The target is a polymerase beta domain protein from the Microgenomates group, possibly a single domain of a larger protein.

Target sequence: MRAVDKEEIKKRITENKDKLREFGVTKIGVFGSYVRNEQKKDSDIDLLVNFEEGKKTYRNFYNLAAFAEEVLGAEVDLLTPQSVSPYILPHIEKDIDYVQITN

The binder is a helical minibinder of 83 residues, with this starting sequence: SEEELARFLRLAVRVMRSFLDTFGTPENREAAERIVDRARAIARQERPDYARFAEIMYEFRDLFEPYDPGMVEHFERTIEEFR

In silico complex, binder last:
Amino acid sequence: MRAVDKEEIKKRITENKDKLREFGVTKIGVFGSYVRNEQKKDSDIDLLVNFEEGKKTYRNFYNLAAFAEEVLGAEVDLLTPQSVSPYILPHIEKDIDYVQITN
Amino acid sequence: SEEELARFLRLAVRVMRSFLDTFGTPENREAAERIVDRARAIARQERPDYARFAEIMYEFRDLFEPYDPGMVEHFERTIEEFR
């Protein structure tokens, strides 16, 4: 079932913290159109993901993306701080709604 | 099922893009972009050439091996399931 807004996205992420932790995720946030409430019904969900040291592996990227698409009911785009230009990242972080997965 | 495998391939391509965006360098970006484009073309086929897709995954691994030497193991197991 497709998540319709950022608050539902955050809720589902929070409900699934244990699984996300298995993939090495330390925190995860929604940004892009969902953060600004500008999403259209076909919008991908943009997720900015931080991983534990040594956990940025293809397997973890894949398992996270597959799980997130299943849970959120929409296609997701996974970004890391390293994948985002230094000129764009501050703008994303200003509006992002993070969920902390590990303390 | 064919639907599950098609979803697997499409998702694999999107994840290759994410991985490239995370670890890409000026030296490998053009080659990595071409590999992702070829993988996407296979994933869009009505009956994807899974053997060719696996070969493309090995090429992708070779570009990024220092960052994730075990990259393709999970992919290979899933493809074997559908053969």

The site centres on a target helix bearing Y58, F61 and Y62, flanked by the acidic E69 and E75, a strand running from V76 to L78, and the loop residues K56, T57 and T80. The binder lays its first helix across this surface, with further contacts from its third and fourth helices and a loop. Every structure and binding outcome here is a computational prediction, not a measurement.

## Mutant 1: F8H

Q: Is F8H a predicted binding upgrade over the starting design?

A: No, it's a sideways move. In helix 1, binder F8 rests against target Y62, whereas histidine hydrogen-bonds to it. Binder A12 also loses its backbone hydrogen bond to target Y58. The changes appear to balance, and the starting design remains the current lead.

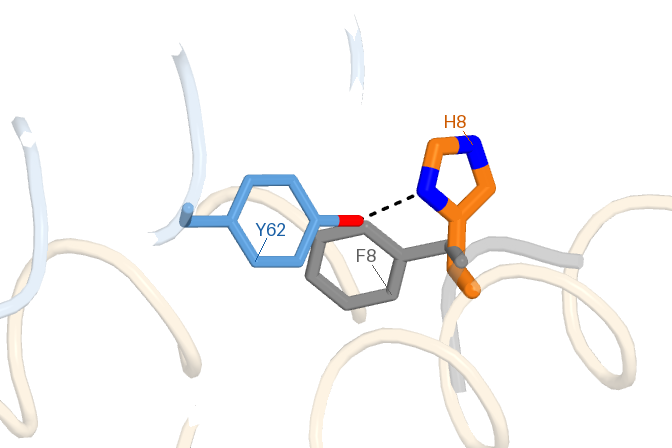
F8H beside target Y62, with the old side chain gray, the new one orange and the target blue. Throughout, dashed lines are the polar contacts of just the one model drawn; the text goes by what most predictions agree on, which may be fewer bonds.

## Mutant 2: M71R

Q: What's the predicted binding outcome of M71R?

A: A large reduction. Binder M71, in helix 4, lies against target Y58; arginine makes a backbone-to-backbone hydrogen bond instead. Binder F75 reaches Y58, but binder D68 loses target T57 and Y58, and binder F19 loses target F61. A charge probably disturbs this greasy cluster.

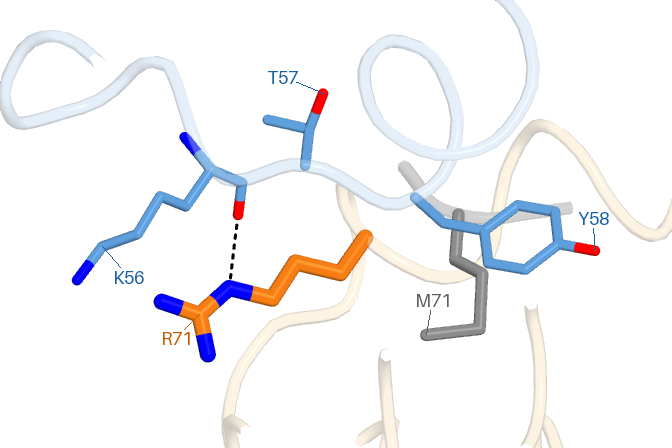
M71R with target K56, T57 and Y58.

## Mutant 3: M57R

Q: With M57R, is modelled binding tightened or loosened?

A: Seemingly neither. This helix 3 position stops touching target Y58, and binder A12 loses its hydrogen bond there. However, binder F60 and F75 move against Y58, and binder R10 forms a salt bridge with target E75, which may compensate.

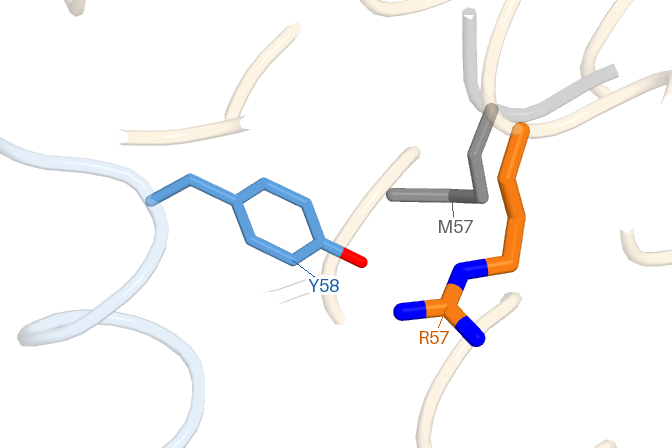
M57R with target Y58.

## Mutant 4: F8L/L11V/R14Y/D21L

Q: Is F8L/L11V/R14Y/D21L a predicted upgrade over the current lead?

A: No, it's a steep downgrade, with no reliable bound arrangement. In the lead, binder F8 and L11 cover target Y62, and binder R14 forms salt bridges with target D44, E69, E75 and D77. Losing that positive charge is a plausible cause, though these helix 1 substitutions cannot be separated.

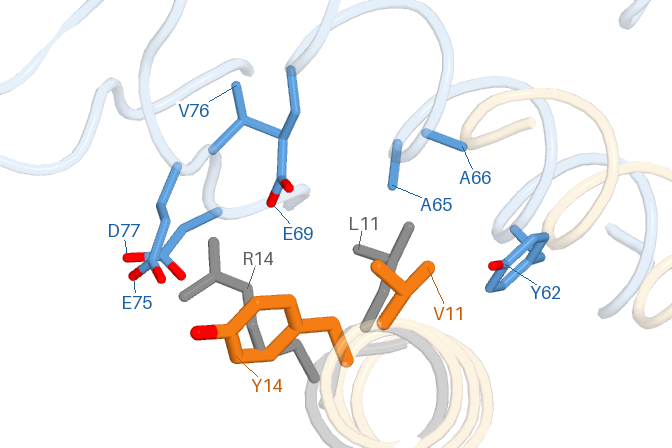
R14Y and L11V overlaid on the lead's pose, with target Y62, A65, A66, E69 and E75 to D77.

## Mutant 5: A12P/M16R/F19L/M57F

Q: What's the computed binding outcome of A12P/M16R/F19L/M57F?

A: A large reduction, and the binder's placement becomes uncertain. All these binder positions touch target Y58 in the lead. Proline can disrupt helix 1, arginine adds charge and leucine removes a ring, so several explanations are open.

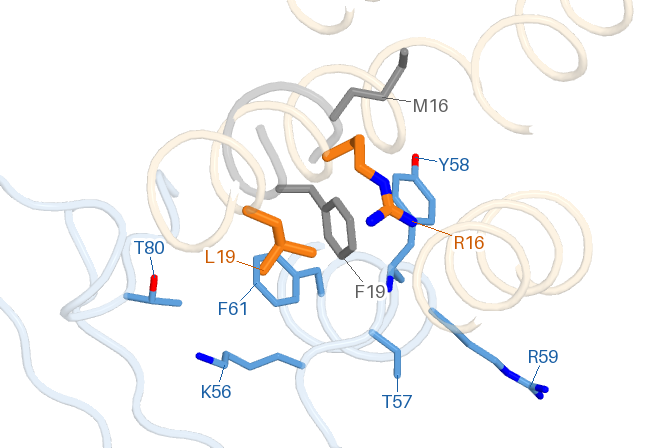
F19L and M16R overlaid on the lead's pose, with target K56 to R59, F61 and T80.

## Mutant 6: D68N

Q: With D68N, is predicted binding tightened or loosened?

A: Seemingly neither. Binder D68, in a loop, touches target T57 and hydrogen-bonds to the backbone of target Y58. Asparagine only grazes Y58, and binder H74 leaves target R59. These contacts seem dispensable here.

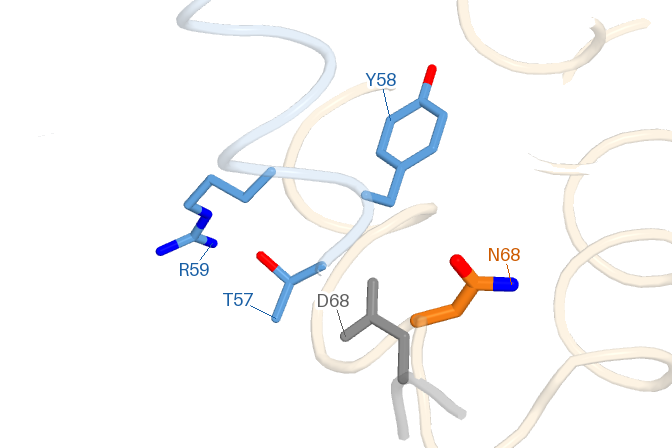
D68N with target T57, Y58 and R59.

## Mutant 7: R7Y/S18I/D21S/T22L

Q: Is R7Y/S18I/D21S/T22L an upgrade in modelled binding?

A: No, it's a major downgrade, without a dependable pose. Binder R7 and D21 only skim the target, but binder S18 hydrogen-bonds to the target's L78 backbone and binder T22 to target T80. Bulkier side chains lacking hydroxyls may fit poorly here, although no substitution is isolated.

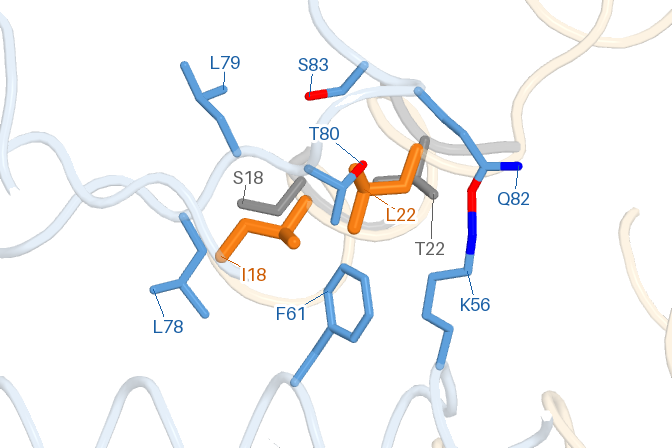
T22L and S18I overlaid on the lead's pose, with target K56, F61, L78 to T80, Q82 and S83.

## Mutant 8: V72A

Q: What's the predicted binding outcome of V72A?

A: An improvement, and this mutant becomes the current lead. Neither valine nor alanine at this helix 4 position holds a steady target contact. Elsewhere, binder F60 and F75 settle against target Y58 as binder A12 and M57 lose their contacts with it, and binder R10 pairs with target E75. A smaller residue may let the helices repack. Yet M57R produces similar shifts without a gain, so contacts alone don't explain this one.

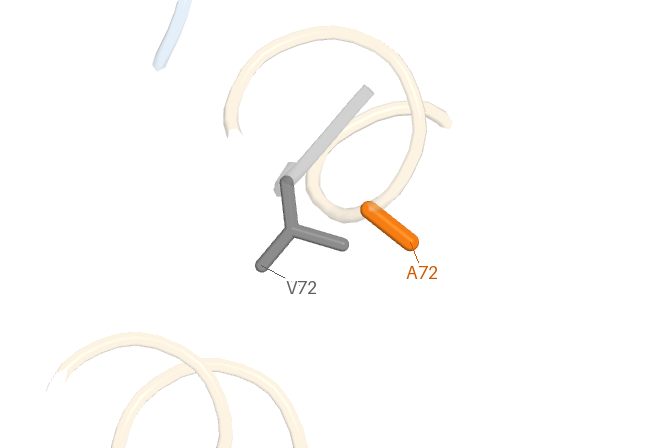
V72A, with no target residue near enough to draw.

## Mutant 9: F19L

Q: With F19L, is modelled binding tightened or loosened?

A: Greatly loosened, by the look of it, and no convincing pose remains. Binder F19, in helix 1, nestles against target T57, Y58 and F61. Leucine is also hydrophobic, so the site probably needs the ring's size and flat shape. This substitution might suffice to explain mutant 5.

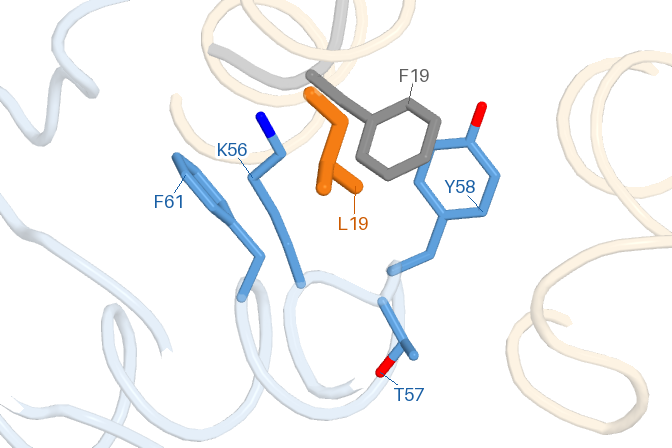
F19L with target K56, T57, Y58 and F61.

## Mutant 10: L11Q/D21E/D68K/F75Q

Q: Is L11Q/D21E/D68K/F75Q a predicted upgrade over the current lead?

A: No, it's a large downgrade, leaving the pose unresolved. Binder L11 covers target Y62, A65 and A66, while binder F75 meets target Y58. Glutamine makes both patches polar, and binder position 68 reverses charge beside target T57. Any of these could contribute.

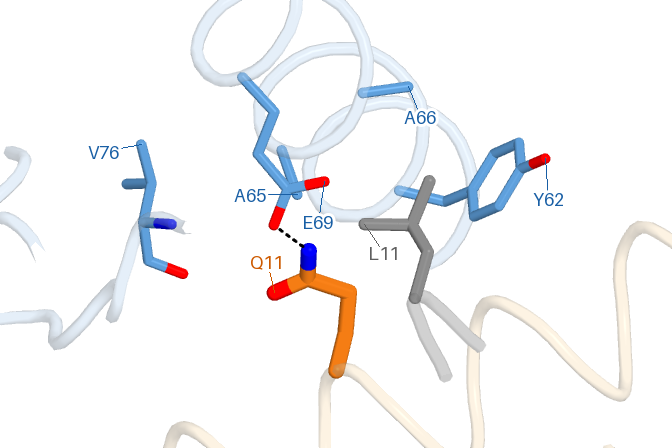
L11Q with target Y62, A65, A66, E69 and V76.

## Mutant 11: F8W/R14P/T22I/D68K

Q: What's the computed binding outcome of F8W/R14P/T22I/D68K?

A: A sharp reduction, with no trustworthy placement. Proline cannot reproduce binder R14's salt bridges to target E69 and E75, and may kink helix 1. Isoleucine lacks the hydroxyl that binder T22 offers target T80. The blame cannot be apportioned.

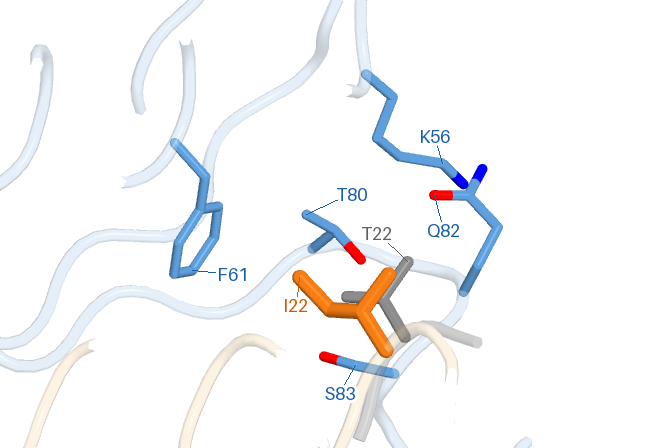
T22I with target K56, F61, T80, Q82 and S83.

## Mutant 12: F75Q

Q: With F75Q, is predicted binding tightened or loosened?

A: Much loosened, by the look of it. Glutamine in helix 4 still touches target Y58, although binder M16 no longer does. Touching is apparently not enough: a polar amide is probably a poor replacement for a ring that both meets the tyrosine and supports nearby packing.

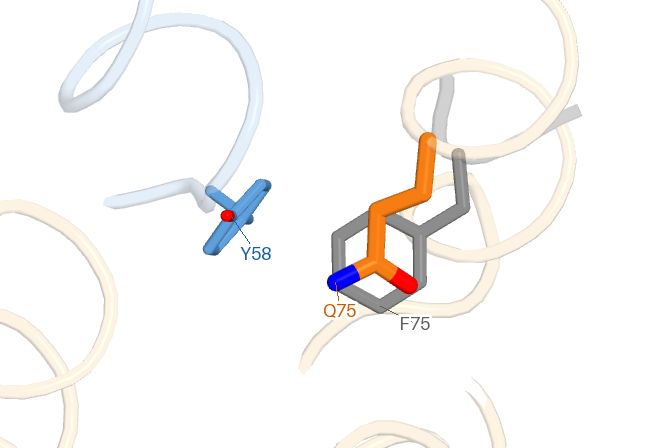
F75Q with target Y58.

## Mutant 13: F8L/M16E/T22I/F60M

Q: Is F8L/M16E/T22I/F60M an upgrade in modelled binding?

A: No, it's a severe downgrade, and the pose is unreliable. The binder gives up its rings against target Y62 and Y58, gains a charge near Y58 and loses the hydroxyl facing target T80. The damage may be cumulative.

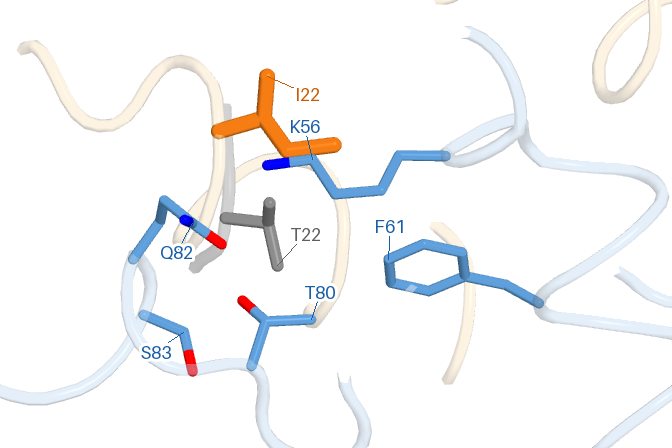
T22I overlaid on the lead's pose, with target K56, F61, T80, Q82 and S83.

## Mutant 14: A12V/T25I/M71L/E81R

Q: What's the predicted binding outcome of A12V/T25I/M71L/E81R?

A: An improvement, so all four substitutions join the current lead. Binder R81, in helix 4, hydrogen-bonds to target Y62, where glutamate had no steady contact. Binder L71 preserves the nonpolar packing against target Y58 that arginine lost. Binder V12 still only brushes Y58, binder I25 makes no lasting contact, and binder H74 leaves target R59. The new hydrogen bond may help, but the credit belongs to the set.

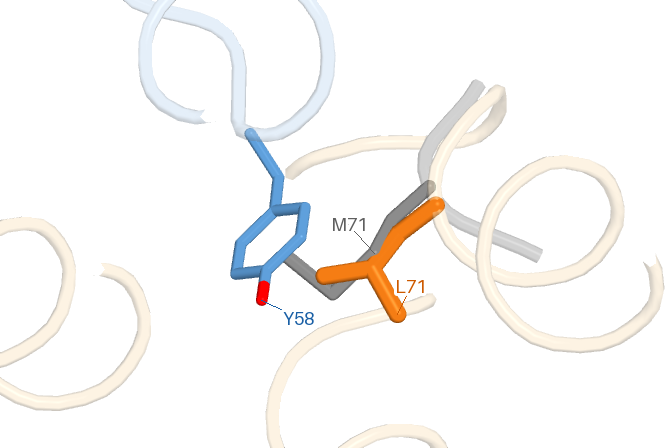
M71L with target Y58.

## Mutant 15: M16W/D21N/E73L/F75D

Q: With M16W/D21N/E73L/F75D, is computed binding tightened or loosened?

A: Strongly loosened, by the look of it. Binder W16 and L73 gain packing against target Y58, W16 also hydrogen-bonds to it, and binder N21 stays on target S83. But binder D75 loses Y58, and binder R81 loses its bond to target Y62. Given F75Q, removing that ring is the likeliest cause.

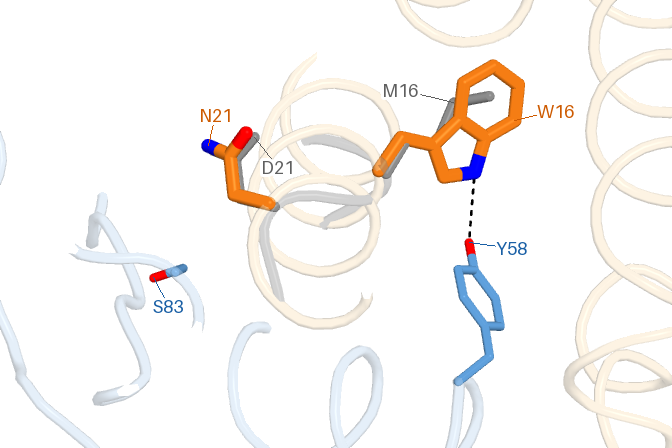
D21N and M16W with target Y58 and S83.

## Mutant 16: I42V

Q: Is I42V a predicted upgrade over the current lead?

A: No, it's a sideways move, and the lead stands. This helix 2 position has no steady target contact before or after, so trimming one carbon presumably matters little.

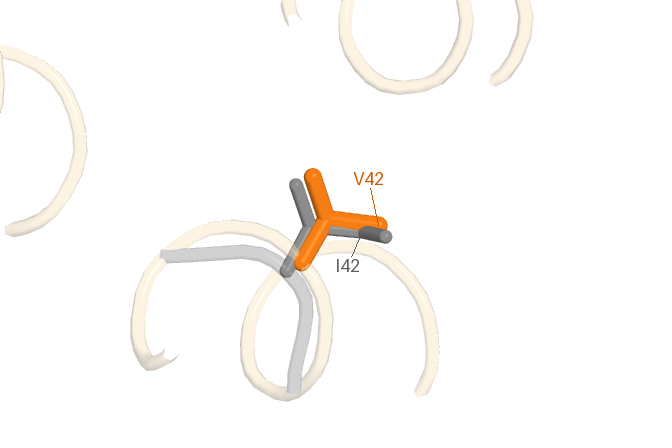
I42V, with no target residue within drawing range.

## Mutant 17: V12I/F19R/D21S/F60L

Q: What's the modelled binding outcome of V12I/F19R/D21S/F60L?

A: A large reduction, with no settled pose. A charged arginine replaces the binder ring facing target Y58 and F61, and binder F60 loses its ring beside Y58 too. F19L makes position 19 the main suspect, without clearing the others.

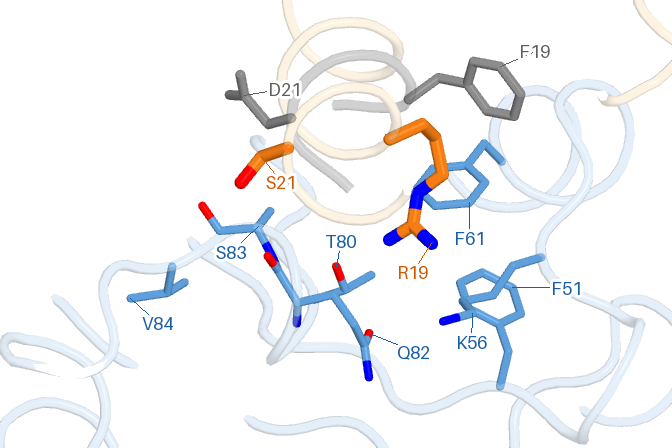
F19R and D21S overlaid on the lead's pose, with target F51, K56, F61, T80 and Q82 to V84.

## Mutant 18: F8H

Q: With F8H in the current lead, is predicted binding tightened or loosened?

A: Seemingly neither, so phenylalanine stays. Histidine now both rests against target Y62 and hydrogen-bonds to it. As before, either ring appears to serve at this binder position.

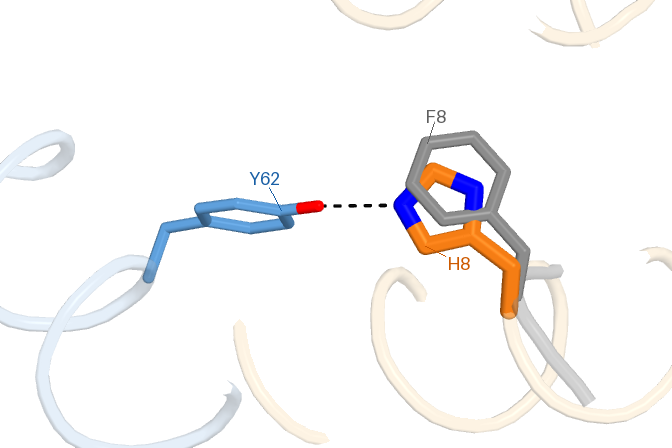
F8H with target Y62.

## What this target wants

The best design is mutant 14, carrying A12V/T25I/M71L/V72A/E81R. It is predicted to bind far better than the start, with a confidently modelled interface.

Final sequence: SEEELARFLRLVVRVMRSFLDTFGIPENREAAERIVDRARAIARQERPDYARFAEIMYEFRDLFEPYDPGLAEHFERTIERFR

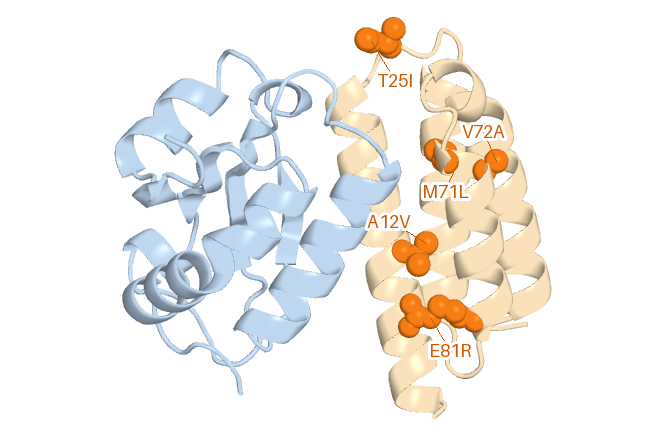
The final complex, with the target pale blue, the binder pale orange and side chains that differ from the start as orange spheres.

The predictions favor a nonpolar cradle around target Y58 and F61. The clearest requirements are phenylalanine at binder positions 19 and 75, and an uncharged, greasy side chain such as methionine or leucine at 71. Binder V15 and F60 complete the cradle. Target Y62 meets binder L11, a phenylalanine or histidine at 8, and a hydrogen bond from binder R81. Away from the interface, alanine is favored over valine at binder position 72.

Around this centre, the best model keeps binder R10 and R14 against the target's acidic patch, and the small hydroxyl residues S18 and T22 against target L78 and T80. Support for these is less direct, since R10 is never varied and the others change only in groups.

The predictions argue against shrinking binder F19, making position 75 polar or putting arginine at 71, and more tentatively against proline in helix 1. Extra contacts around target Y58 do not guarantee better predicted binding; the chemistry of the side chains making them seems to matter more.